The starting design was a nanobody set against Veg protein from the Terrabacteria group, with CDR2 along a target helix and CDR3 alongside a target strand.

Target, possibly a single domain: MMKQMDVNKVRNAVKSHTGKKVKVRINRGRHRIDETIGVISETYPSIFLVKTQGNSDMPVRTMSYSYTDVLTKDVQLILCR

Starting nanobody: QVQLQQSGGGLVQAGGSLRLSCAASGRGFSDYTVGWFRQAPGKEREFVGGITPRGGLTTYADSVRGRFTISRDDAKATVYLQMNSLKPEDTAVYYCATTRHLLVQTKEEDYDIWGQGTQVTVSS

The predicted pose of the binder on its target:
Amino acid sequence: MMKQMDVNKVRNAVKSHTGKKVKVRINRGRHRIDETIGVISETYPSIFLVKTQGNSDMPVRTMSYSYTDVLTKDVQLILCR
Amino acid sequence: QVQLQQSGGGLVQAGGSLRLSCAASGRGFSDYTVGWFRQAPGKEREFVGGITPRGGLTTYADSVRGRFTISRDDAKATVYLQMNSLKPEDTAVYYCATTRHLLVQTKEEDYDIWGQGTQVTVSS
């Protein structure tokens, strides 16, 4: 069972990395893993935002993720150097 | 980059306590998740527990839950492993390590930087 205190601890960890570049890894099952690189741009009580890096063919996208999904490891955050 | 220096091991009787320290040099230690692993002679290295940055979400292996406590002091760039109610089965070399994963990982392959190891011997 997921505890609110554990969610709060995940939020604190994510908030402390605001402005930092992270790799966001999403396990979609059946051995498929999607990875996206972006910057943690904003944190809110239940979710945080990651701005992906854009280029001439792909615009910058803002993605939202929940701290709950990080805690369950459905979404993995890996610090970039 | 981070370098990890361990201390605090030794010989203790069963039922006793020890506190291990894992101190970092270099910047950014407070940003990293720290794990503790141990390796008994002739055995594979196994996960003991870990702690996330800041708020300190802790995770423990079942074999140590309730007996070991992990804490961190970011001002001193140090993570502690408090080991209570020690058993002979806890005898091992203990390692701390950092991972770039935000949450604690149980597999050693997810850890990038390792301390030198500290011997803990628990006599019966």

Numbering runs sequentially along each chain, with no antibody scheme. In CDR3, R100 and L102 formed backbone hydrogen bonds with target L79 and L77, while D31 in CDR1 contacted target H17 and K20. Nothing was measured in the lab; every structure and outcome was computed. Each trial mutated the best design so far, called the parent.

## Trial 1: CDR1 and CDR3

Y32W, R100F and L103E replaced two residues contacting target L79 and a leucine lying against V70, L71 and K73. The design scored far below the parent. W32 and F100 both packed on L79, and E103 hydrogen-bonded to the L77 backbone. A carboxylate beside nonpolar V70 may have been costly, though the mutations were not separated.

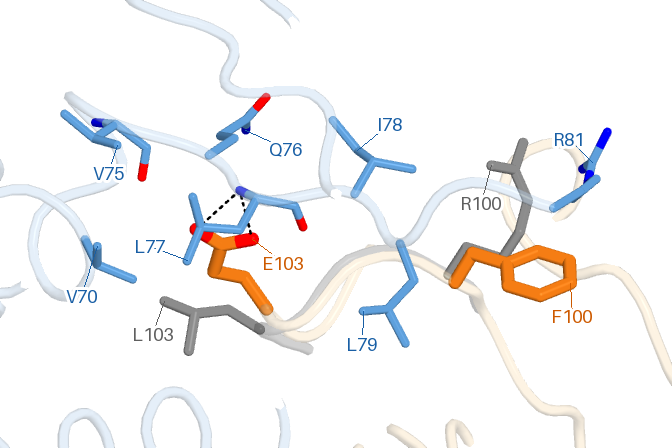
R100F and L103E near target V70, Q76, L79 and R81, with old side chains gray, new ones orange and target residues blue. In every panel, a dashed line is a polar contact in that particular model; the text follows the consensus of the predictions, so the two can differ.

## Trial 2: position 101

H101I replaced a histidine resting on target I78. The variant was predicted to bind worse. Isoleucine only grazed Q76, L77 and I78, and binder L103 lost touch with K73. The flat ring probably fitted this strand surface better than a branched chain.

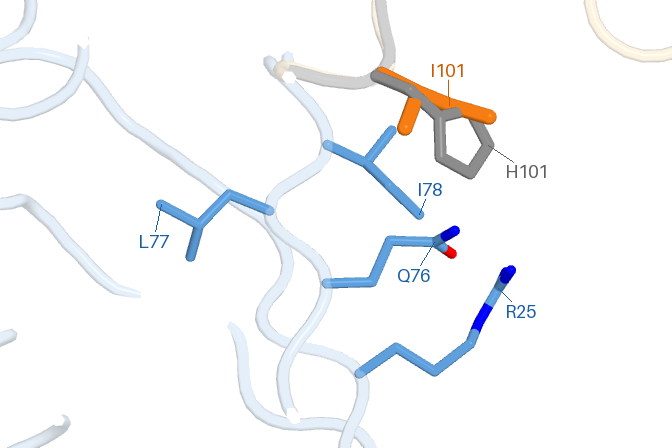
H101I beside target Q76, L77 and I78.

## Trial 3: positions 55 and 102

G55Q enlarged a glycine skimming target K9 and N12, and L102W enlarged a leucine packed among A13, V14 and L77. Predicted binding was far weaker. The nanobody could not be placed reliably, so crowding by tryptophan remained only a guess.

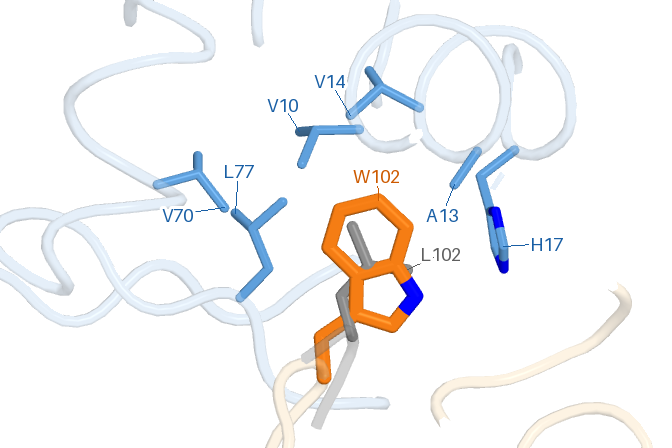
L102W with target A13, V14, H17 and L77.

## Trial 4: CDR2 and CDR3

G55S, L57G and L103H altered the glycine near target N12, a leucine on D6 and K9, and the leucine on V70, L71 and K73. Together they scored well below the parent. S55 found no lasting contact, G57 hardly reached K9, and H103 lay on V10 and L71. Reduced packing, along with the loss of binder V104's hydrogen bond to K73, may have contributed.

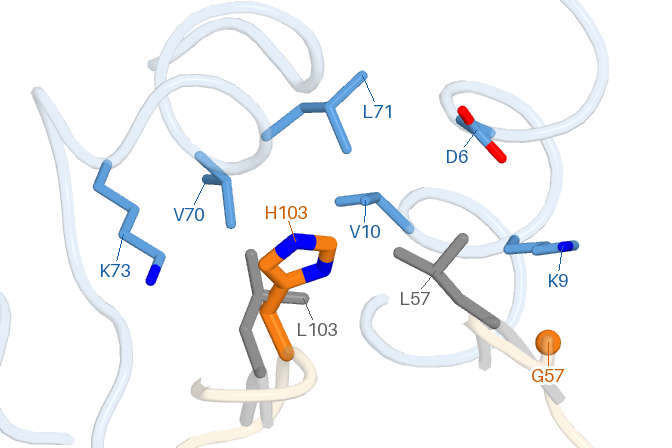
L103H and L57G with target D6, K9, V10, L71 and K73.

## Trial 5: positions 55, 101 and 104

G55N came with H101K, at the contact with target I78, and V104I, whose predecessor bonded to K73 through its backbone. The design was predicted to bind much worse. No trustworthy pose emerged to explain why.

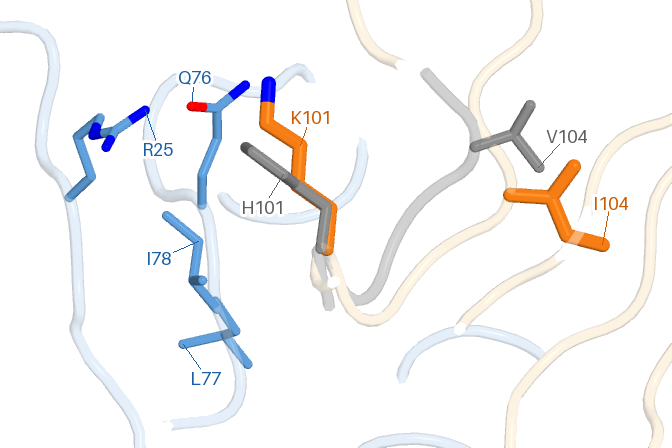
H101K and V104I near target R25, Q76 and I78.

## Trial 6: position 102

L102I reshaped the side chain lying on target A13, V14 and L77. It scored about level with the parent and was not kept. Isoleucine held the L77 backbone bond and packed on V14, H17, L77 and L79, while binder D31 and P53 left H17. The site between helix and strand apparently accepted either isomer.

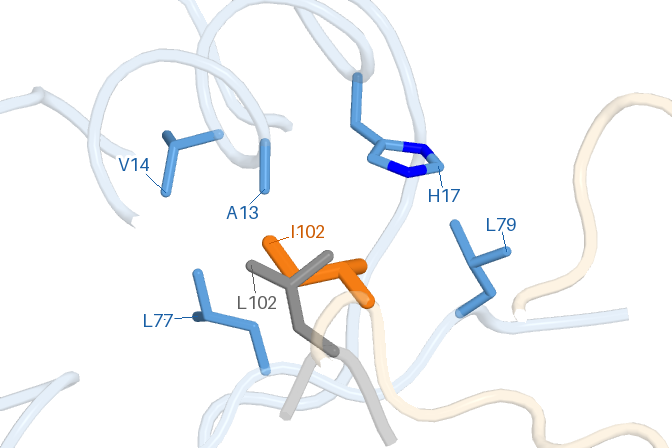
L102I among target A13, V14, H17, L77 and L79.

## Trial 7: positions 31 and 103

D31Y removed an aspartate that touched target H17 and formed a salt bridge with K20, and L103Y replaced the leucine on V70, L71 and K73. The pair was predicted to bind more weakly. Y31 packed on H17 and K20 without the charge pairing, and Y103 no longer packed on V70. Either loss could have mattered.

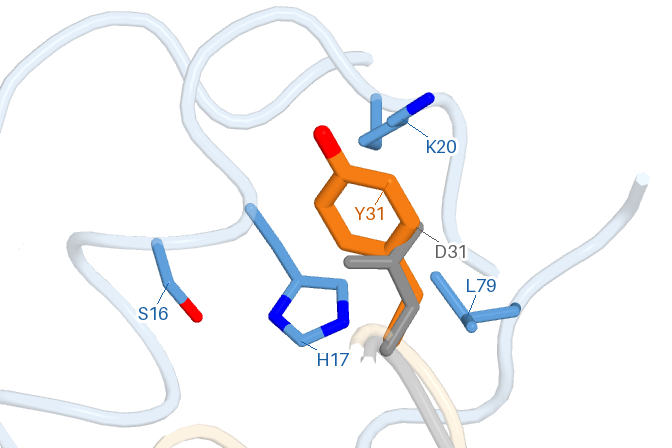
D31Y beside target H17 and K20.

## Trial 8: positions 100 and 101

R100F and H101N changed the residues bonded to target L79 and packed on I78. The result fell far below the parent. F100 kept the backbone pairing and packed on L79 and R81, but N101 scarcely met the strand, and binder D31 and Y32 lost contacts. As in trial 2, losing histidine's packing was a plausible cause.

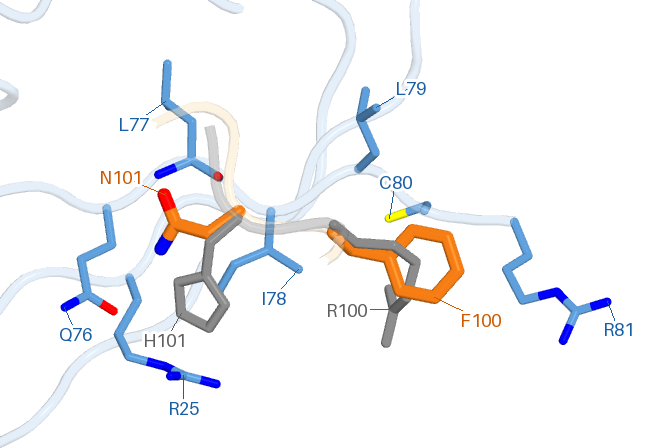
R100F and H101N along target Q76, I78, L79 and R81.

## Trial 9: positions 56 and 57

G56Q added a side chain where glycine brushed target K9, and L57G removed the one on D6 and K9. The design was predicted to bind far more weakly. The pose shifted, with Q56 just reaching S16 and G57 holding no stable contact. CDR2 seemed to have surrendered its side-chain hold on K9 for little return.

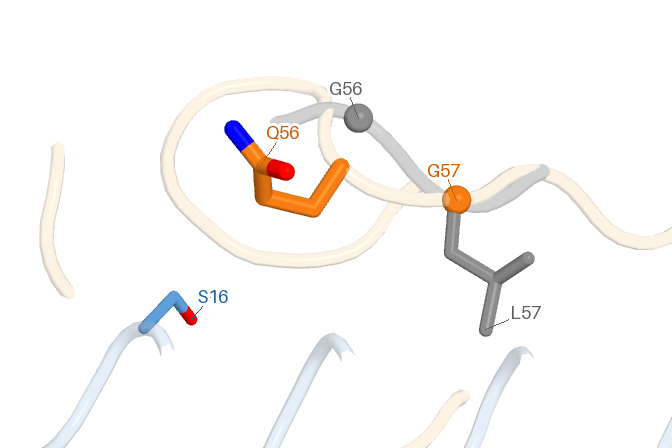
L57G and G56Q near target S16, with the old binder overlaid on the new pose.

## Trial 10: position 53

P53V replaced a proline packed on target H17. It scored below the parent. Valine still touched H17, but binder D31 lost its packing and backbone bond there, despite gaining another hydrogen bond, and Y32 left L79. The cost may have come indirectly through CDR1.

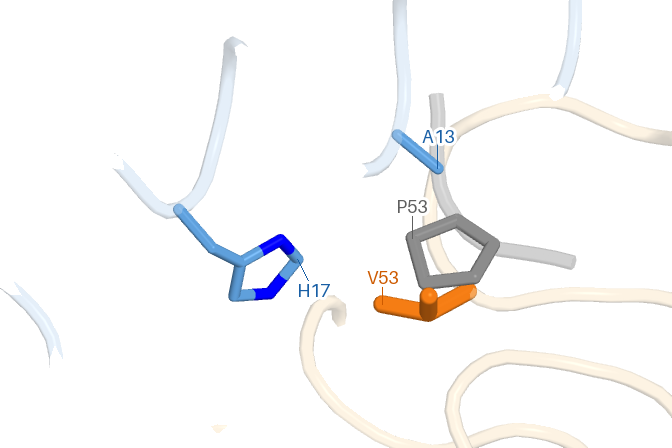
P53V beside target A13 and H17.

## Trial 11: positions 53, 56 and 103

P53R, G56D and L103F changed the proline on target H17, the glycine near K9 and the leucine on V70, L71 and K73. The combination was predicted to bind worse. In a shifted pose, R53 hydrogen-bonded to H17, D56 grazed K9 and A13, and F103 packed on V10, A13, V14 and V70. These gains perhaps failed to offset binder D31's lost contacts with H17 and K20.

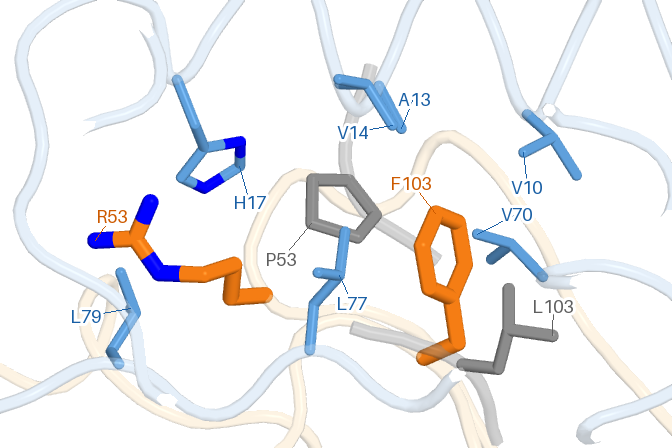
L103F and P53R with target V10, A13, V14, H17 and V70.

## Trial 12: positions 54, 102 and 103

R54L replaced an arginine on target S16, while L102F and L103F put rings in place of the leucines on L77 and V70. The variant scored far below the parent. L54 and F103 retained the old contacts, but F102 lay on H17, V22, L77 and L79, away from A13 and V14. Binder V104 lost its bond to K73, so the adjacent rings may have distorted CDR3.

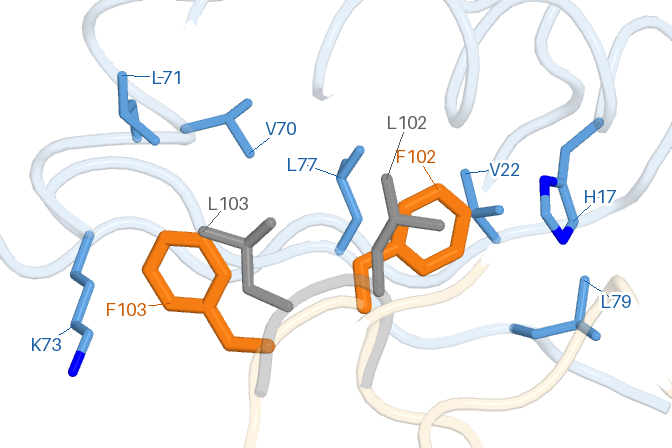
L102F and L103F with target H17, V22, V70, K73 and L77.

## Trial 13: position 56

G56N replaced the glycine that lightly touched target K9. Predicted binding weakened. Asparagine found no steady partner, binder R54 sat near the like charge of K20, and CDR1 lost contacts with H17 and L79. Glycine may have allowed a loop shape that residues with side chains disfavor.

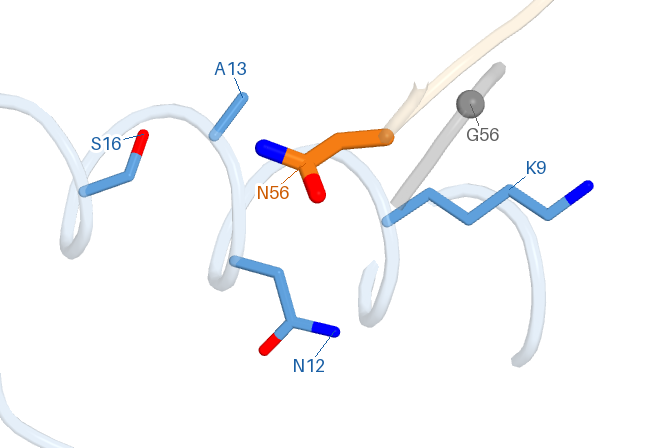
G56N near target K9, N12, A13 and S16.

## Trial 14: position 57

L57D put an acid in place of the leucine on target D6 and K9. It was predicted to bind more tightly and became the parent. The pose shifted, and D57 packed on K9 and hydrogen-bonded to N12. Binder R54 bonded to the S16 backbone and T58's backbone to K9, while L103 left L71 and K73. Aspartate probably suited this polar helix face, supplying a hydrogen bond that neither leucine nor glycine side chains could.

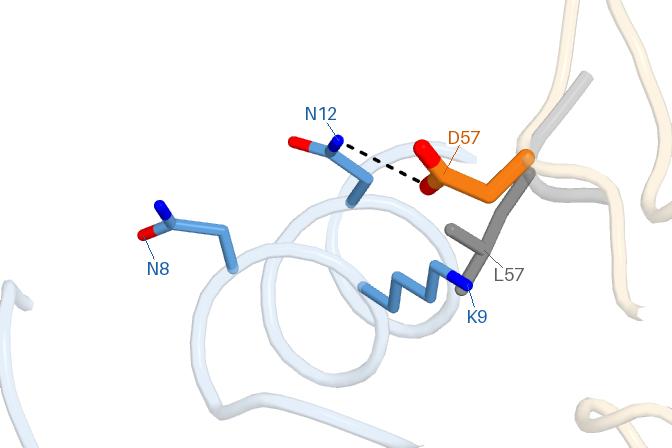
L57D with target K9 and N12, with the old binder overlaid on the new pose.

## Trial 15: position 102

L102T shortened a leucine that now packed on target H17, V22, L77, I78 and L79. The design scored far below its new parent. Threonine kept the backbone pairing and added a hydrogen bond to the L77 backbone, but packed only on H17 and L77. The extra bond apparently could not repay the lost nonpolar contact.

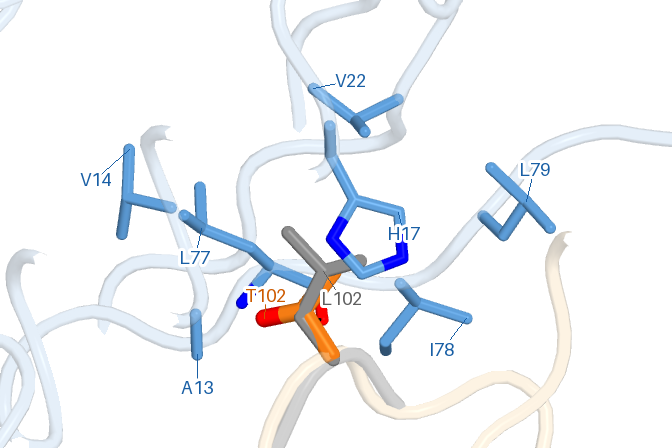
L102T among target H17, V22, L77, I78 and L79.

## Trial 16: positions 53 and 55

P53I and G55T replaced the proline on target H17 and a glycine with no regular contact. The pair scored above the parent, and both were carried forward. I53 made no persistent contact, but T55 packed on N12, binder R54 on H17, and D31 on L79. CDR2 may have settled better along the helix, although neither mutation could be credited alone.

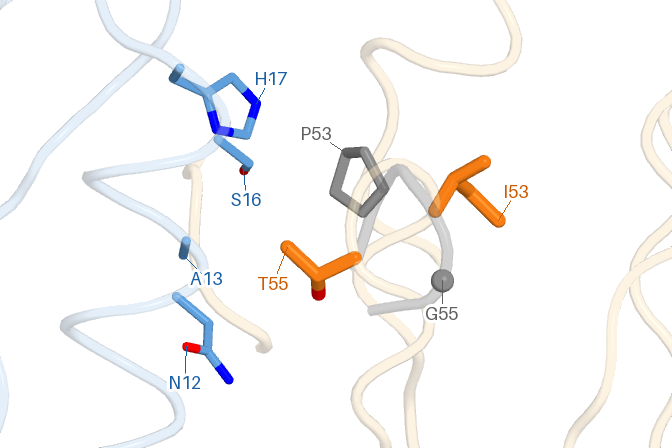
G55T and P53I along target N12, A13, S16 and H17.

## Trial 17: three positions in CDR3

R100Y changed the residue backbone-paired with target L79, L102I the leucine between helix and strand, and V104P a valine barely reaching M5. The design was predicted to bind better and became the parent. Y100 packed on L79 and R81, I102 added V14 but left I78, and both kept their backbone bonds. P104 had no steady contact, yet binder Q105 and T106 gained hydrogen bonds to Q76 and K73. Ring packing and a stiffer loop were plausible contributors, but were not isolated.

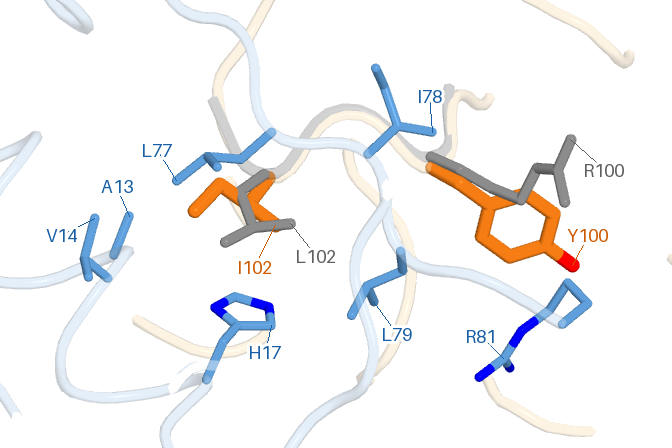
L102I and R100Y with target V14, H17, L77, L79 and R81.

## Trial 18: positions 54 and 100

R54P removed an arginine lying on target S16 and H17, close to positive K20, and Y100D removed the ring on L79 and R81. Predicted binding was essentially unchanged, and the parent stayed. P54 touched S16, D100 formed a salt bridge with R81, and binder D31 paired with K20. Better charge matching may have balanced reduced packing and the lost hydrogen bonds of Q105 and T106.

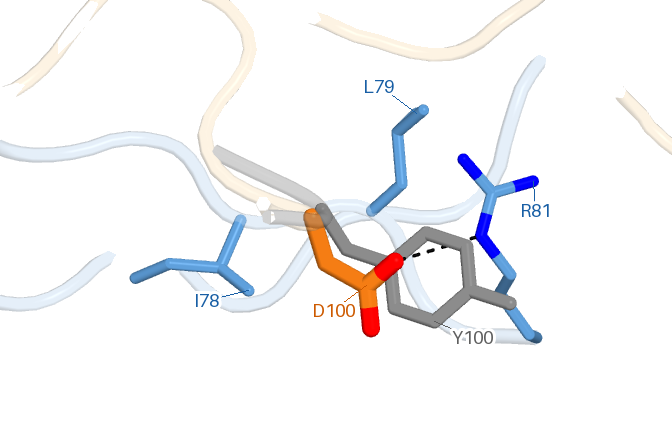
Y100D beside target L79 and R81.

## Trial 19: position 100

Y100F took the hydroxyl off the ring packed on target L79 and R81. It scored on a par with the parent and was not adopted. Phenylalanine made the same contacts, suggesting that the hydroxyl added little and that phenylalanine itself was not the main problem in trials 1 and 8.

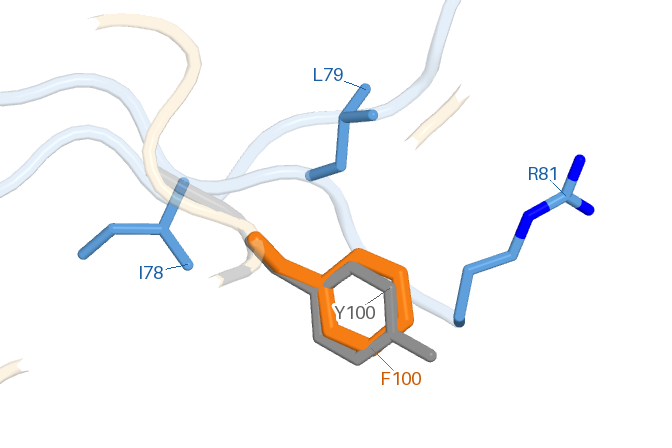
Y100F beside target I78, L79 and R81.

## What the predictions favored

The best design came from trial 17 and carried P53I, G55T, L57D, R100Y, L102I and V104P. It scored far above the start, with a confidently modelled interface.

Final nanobody: QVQLQQSGGGLVQAGGSLRLSCAASGRGFSDYTVGWFRQAPGKEREFVGGITIRTGDTTYADSVRGRFTISRDDAKATVYLQMNSLKPEDTAVYYCATTYHILPQTKEEDYDIWGQGTQVTVSS

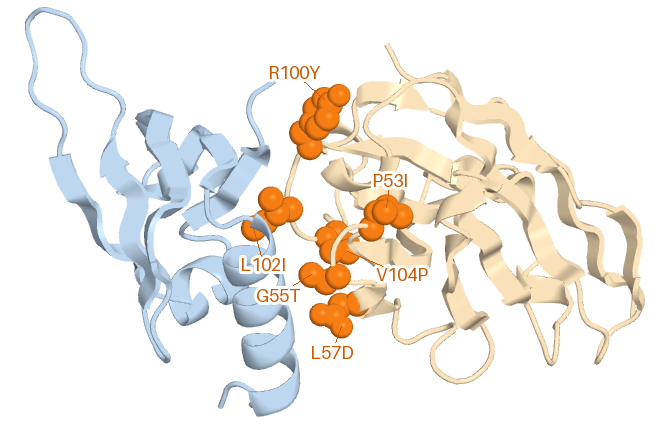
The final complex, with the target pale blue, the binder pale orange and the mutated side chains as orange spheres.

The predictions favored a CDR3 paired with the target strand through the backbones of binder positions 100 and 102. Position 102 did best with leucine or isoleucine between helix and strand; threonine was costly, and aromatic rings appeared only in much poorer combinations. Histidine suited position 101, against target Q76 and I78. Position 100 accepted either tyrosine or phenylalanine on L79 and R81, or aspartate when accompanied by R54P. Beyond these, binder L103 packed on V10 and A13, and polar Q105 and T106 bonded to Q76 and K73.

Along the helix, the predictions favored aspartate at binder position 57, against target K9 and N12, and threonine at 55 together with isoleucine at 53. In CDR1, D31 ended up paired with target R81. They argued against replacing G56 or H101 and, less firmly because other mutations always came along, against replacing L103 or cutting position 57 back to glycine.